The surface covered by this nanobody is a patch of strands and neighbouring loops on an Imm8 family immunity protein from the Telluria group. It mixes small polar residues, several acidic side chains and a few hydrophobic ones. Every structure and outcome here is computed, with a model rather than an experiment judging each variant.

Target: MKAELKSLDLSSSTAFEDYRPENALNFGIYVTATIGPLCETCGDLFQILVCSRIWFNHRTADGLLLDCRRFEFDGPYSYSTVVQKIKDFVADCEGGSWDELAKQLSIKTHWEFESYRM

Starting nanobody: QVKLEESGGGSVQAGGSLRLSCAASGHTFIAYAMGWFRQVPGKEREGVARIFLPNGRTWYADSVRDRFTISQDNAKNTVYLQMNSLKLEDTAIYYCTLTILRPDDSGRFEFVWGQGTQVTVSS

A model of the two together, with the target as the first chain:
């Protein structure tokens, strides 16, 4: 089973491709990805931290952040670079079930069901 | 404490229509998605329809696409599922769902289920 990135959205009505940080070298933003099995229309929500190294180092300076999952960048913010890195990560995930795939995706993202038990 | 109030279920003959409602209430929260999952006895819950609330993007299970429509009322934190051309296989318990962002800075979601609404389609 392979995963497919279905969409990337912000928490507002603004399209992700229109997002522009105030400082292209010091940015941090959460992006919501819809990711599901290849050839299916539905997907689950995954929260993705997209940030520069400087932004992340500042955020963790107090030692209060326990979760380090992120997509980290050294150069200036680029929408196309961010999208391509996320797509490449999703394409590298493979498993025997959706739950196995979602756990692999959770290495760098926050799956909406990661703490849920039925 | 976030709560989901569901309504609109019931019995209908095949080919008929029903409309489900779900209203979210409680303390201040950032809602990301609402929708419905359904459960047929002896099977796992499956996604039916969901709407991403910030921009209104929707998606549907293939089995219901073109027959079901999800919509939102932003003023009331309420979503509706219009179910048309109902089939016997649509018989299930329909659970409203809400995905919220935790108010902390962790990037984590919380997922809330409704109590469930029985939908029964007969021939």

Residues are numbered sequentially along each chain, not by an antibody scheme. Each variant makes one swap in the current lead, initially the starting nanobody, and is compared with that lead.

The binder's P54, in CDR2, rests against target loop residues S11 and S12. Is P54K expected to increase affinity for the target?

Prediction: No, a decrease is expected. The lysine hydrogen-bonds to the backbone of target L10 and S12, but these bonds apparently cannot make up for proline's compact, rigid ring.

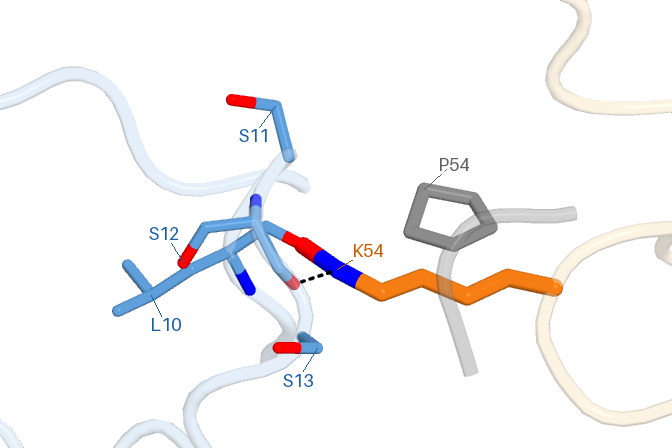
P54K beside target L10 to S13, with the old side chain in gray, the new one in orange and target residues in blue. Dashes in these pictures mark polar contacts in a single prediction; some don't hold up in repeat predictions, and the text doesn't count them.

Consider F109A, in CDR3, where the phenylalanine packs against target L45, F46, Q47 and E112. Does it raise, lower or preserve binding?

Prediction: It lowers binding. Alanine only grazes target E112. Other binder residues pick up contacts, including Y32 with target Q47 and R50 with target L45, but a methyl group is probably too small to cover the ring's footprint.

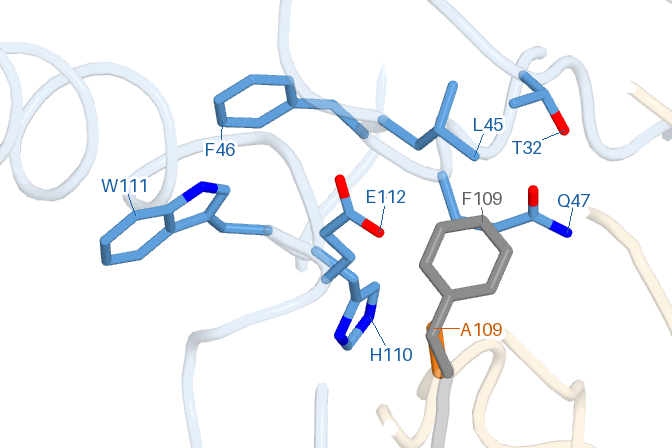
F109A with target T32, L45 to Q47 and H110 to E112.

The binder's R50, in CDR2, forms a salt bridge with target E112. Is binding tighter or looser after R50N?

Prediction: Much looser. Asparagine makes no lasting target contact, and the backbone hydrogen bond from binder D105 to target R59 also disappears. A short, neutral side chain likely lacks both the reach and the charge to pair with the glutamate.

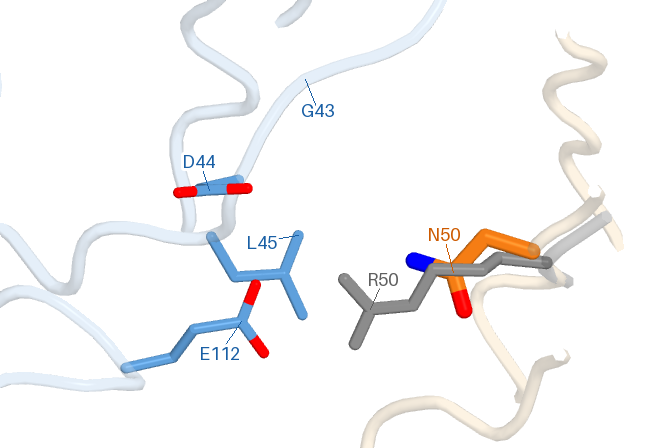
R50N with target G43, D44, L45 and E112.

The current lead still has P54 against target S11 and S12. Does P54Q compromise binding?

Prediction: Yes, binding suffers. Glutamine merely brushes target L10 and S11, and binder D105 loses its backbone bond to target R59. As with lysine, a long, flexible side chain seems a poor substitute for the ring.

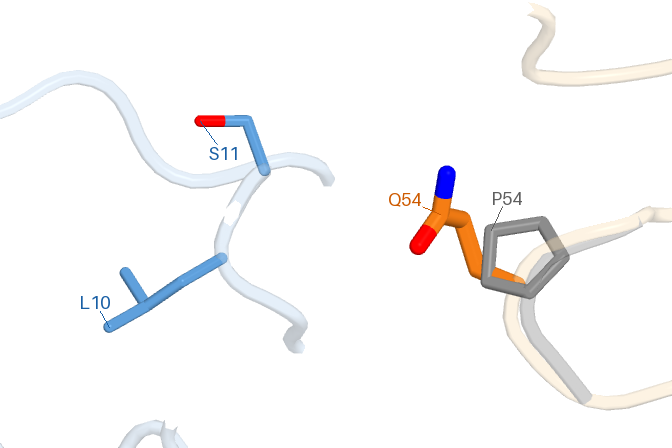
P54Q near target L10 and S11, with the old binder laid onto the new pose.

Is P54S, which puts a small polar residue where proline meets target S11 and S12, expected to increase affinity?

Prediction: No, affinity should fall. Serine has no stable contact with the target, and binder Y32 loses its packing on target S11. Excess length therefore cannot be the whole explanation at this position, and proline's restraint on the backbone may matter.

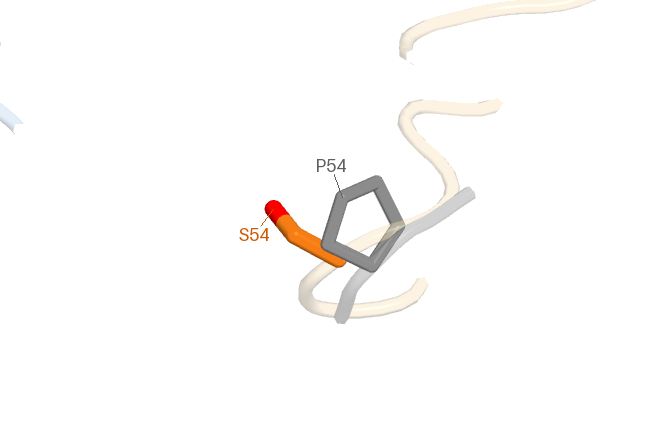
P54S, with the old binder laid onto the new pose and no target residue close enough to draw.

Consider W59F, in CDR2, where the tryptophan lies against target C42. Does it raise, lower or preserve binding?

Prediction: Binding is roughly preserved. Phenylalanine packs on target T34 instead, and binder F111 gains contact with target Y116. The smaller ring seems to trade one modest contact for another, and the current lead keeps W59.

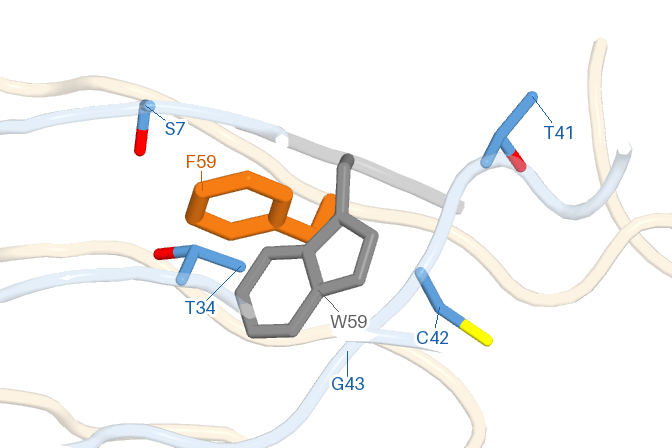
W59F with target S7, T34 and T41 to G43.

The binder's R57, in CDR2, hydrogen-bonds to target S7 and forms a salt bridge with target D9. Is binding tighter or looser after R57D?

Prediction: Far looser. Aspartate holds no consistent contact with the target. The swap removes both interactions and places a negative charge in a loop facing an acidic residue, so repulsion may add to the loss.

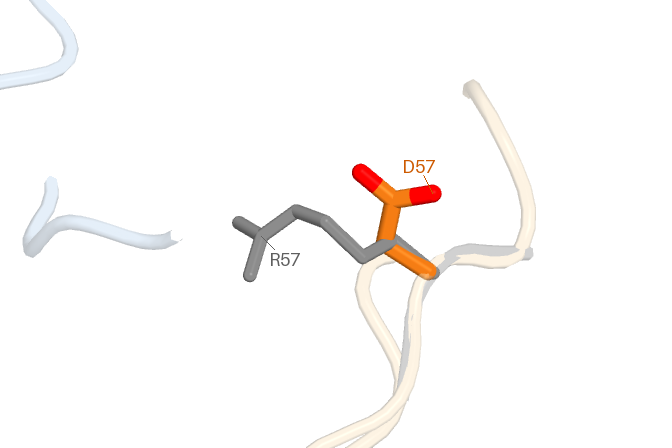
R57D, with the old binder laid onto the new pose and no target residue near enough to show.

Does W59Q, replacing the binder's aromatic contact with target C42 by a polar amide, compromise binding?

Prediction: No, binding stays about the same. Glutamine still packs on target C42 and adds a hydrogen bond to the backbone of target G43. With phenylalanine also tolerated, this position appears not to depend on tryptophan's size or on a ring. The current lead is unchanged.

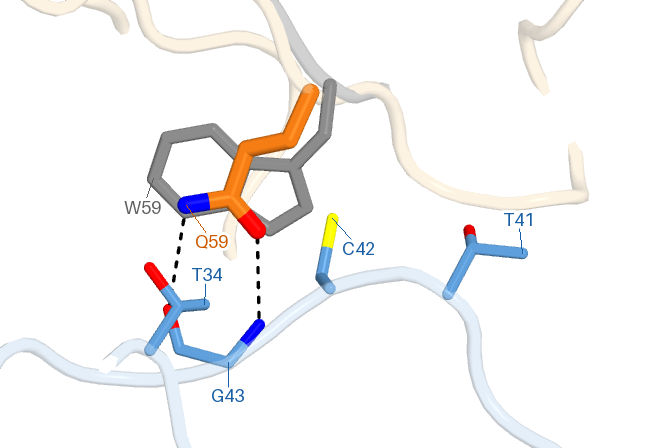
W59Q with target T34, T41, C42 and G43.

F109G removes the binder side chain that lies across target L45, F46, Q47 and E112. Is it expected to increase affinity?

Prediction: No, a large decrease is expected. Glycine makes only marginal contact with target Q47. Binder Y32, D105 and R108 also lose contacts with target S11, R59 and H110, respectively. The drop exceeds alanine's, perhaps because glycine loosens CDR3 as well as vacating the site.

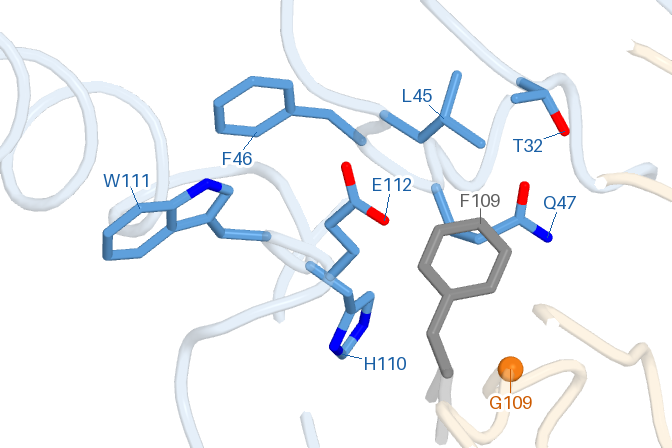
F109G with target T32, L45 to Q47 and H110 to E112.

Consider R50S, which puts serine in place of the binder arginine paired with target E112. Does it raise, lower or preserve binding?

Prediction: It lowers binding sharply. The model cannot place this variant on the target with confidence, so its contacts cannot be interpreted. Together with R50N, the result suggests that the long, positive side chain anchors the interface.

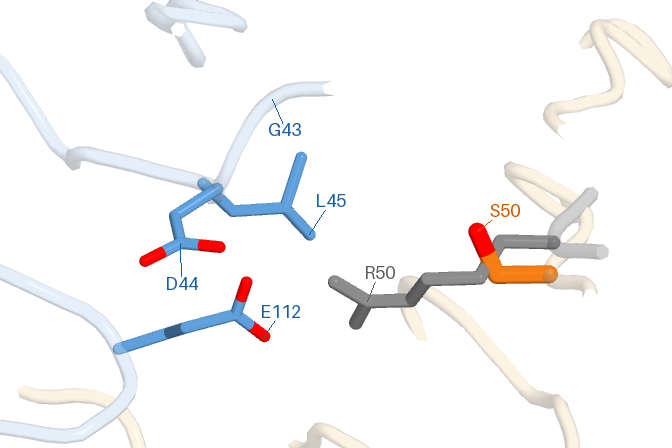
R50S with target G43, D44, L45 and E112.

F109W enlarges the binder ring that sits on target L45, F46, Q47 and E112. Is binding tighter or looser?

Prediction: Neither, really. Tryptophan keeps those contacts, extends to target T32 and H110, and hydrogen-bonds to the H110 backbone. The site seems to need a bulky ring, although the contacts do not explain why the extra interactions bring no gain. F109 stays.

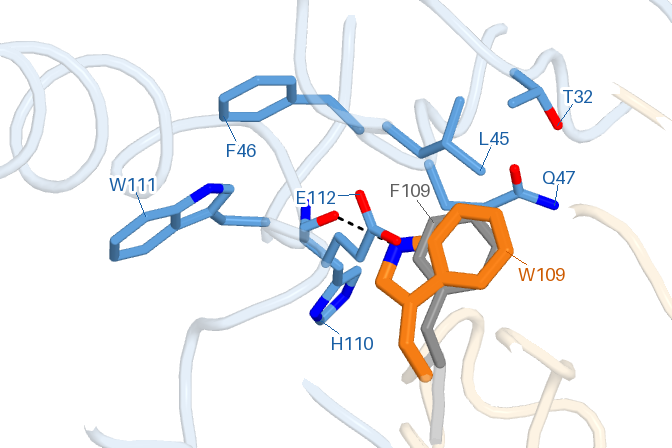
F109W with target T32, L45 to Q47 and H110 to E112.

The binder's F52, in CDR2, packs against target D9 and T32. Does F52L compromise binding?

Prediction: No, it strengthens binding. Leucine keeps the contact with target D9 and meets target L45 in place of T32. Binder R50 now also packs on L45, while binder F109 reaches target T32. A smaller, branched hydrophobic residue may let its neighbours settle more snugly against the strands. This variant becomes the current lead.

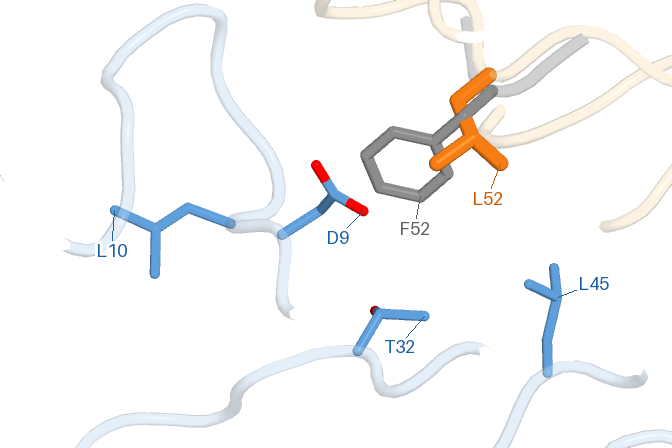
F52L with target D9, L10, T32 and L45.

The binder's P103, in CDR3, has no regular contact with the target. Is P103F expected to increase affinity?

Prediction: No, little change is expected. Phenylalanine finds no steady partner either. Binder D105 gains a salt bridge with target R59 relative to the current lead, without a clear benefit. Added bulk probably does little where it cannot engage the target, and P103 is retained.

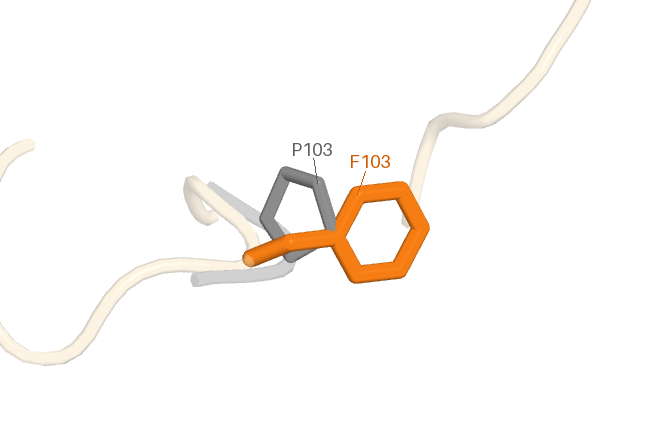
P103F, with no target residue close enough to draw.

Consider F111H, in CDR3, where the binder's phenylalanine packs on target F113. Does it raise, lower or preserve binding?

Prediction: It raises binding. Histidine keeps the contact with target F113 and both packs on and hydrogen-bonds to target E112. Binder T99 loses its own bond to E112, and binder F109 loses contact with target F46. A polar ring plausibly suits a spot bordered by both an aromatic and an acidic residue. F111H joins F52L in the current lead.

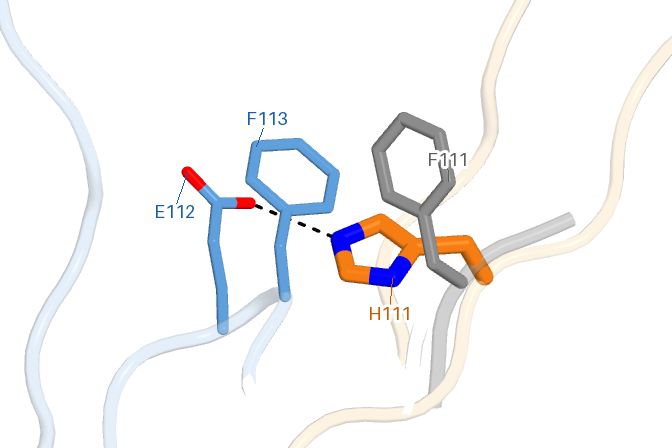
F111H with target E112 and F113.

In this lead, binder P54 still rests on target S11 and S12. Is binding tighter or looser after P54G?

Prediction: Looser. Glycine only skims target S11, S12 and S13. Like lysine, glutamine and serine, it gives up the ring, which supports the idea that proline supplies both a close fit and a restrained loop.

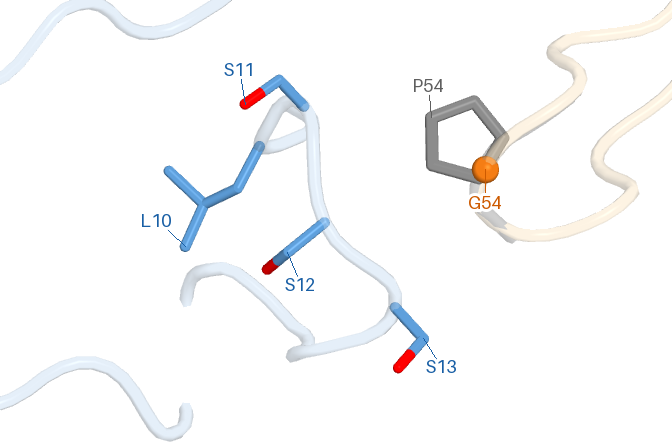
P54G with target L10, S11, S12 and S13.

The best design overall carries F52L and F111H. It has a confidently modelled interface and is predicted to bind far better than the starting nanobody.

Final nanobody: QVKLEESGGGSVQAGGSLRLSCAASGHTFIAYAMGWFRQVPGKEREGVARILLPNGRTWYADSVRDRFTISQDNAKNTVYLQMNSLKLEDTAIYYCTLTILRPDDSGRFEHVWGQGTQVTVSS

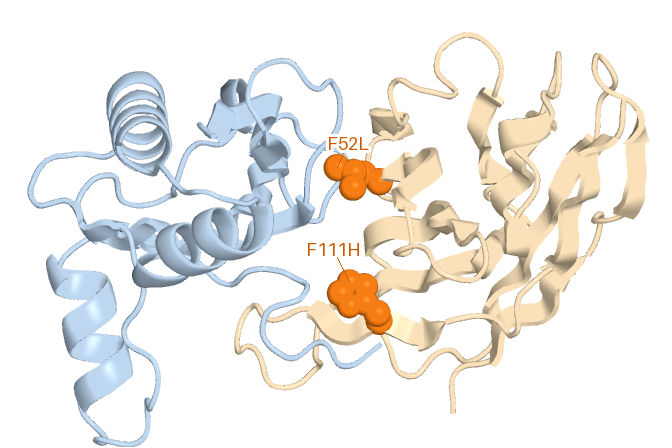
The final complex, with the target in pale blue, the binder in pale orange and the side chains at swapped positions 52 and 111 as orange spheres.

Against this target, the predictions favor long, positive side chains facing two acidic residues: binder R50 for target E112, and binder R57 for target D9. Around target L45 they favor hydrophobic packing, with a large ring at binder position 109 (phenylalanine or tryptophan) and leucine over phenylalanine at 52. They also favor proline at binder position 54, against target S11 and S12, and histidine at 111, where one ring serves both target E112 and F113.

Binder position 59 tolerates phenylalanine or glutamine, and 103 tolerates phenylalanine, with no predicted gain. Other modelled contacts, such as the salt bridges from binder R108 to target D67 and E114, are untested by any swap. The changes to avoid, according to the predictions, are short neutral residues at binder position 50, an acid at 57, a small side chain at 109 and loss of the proline at 54, even when its replacement offers new hydrogen bonds.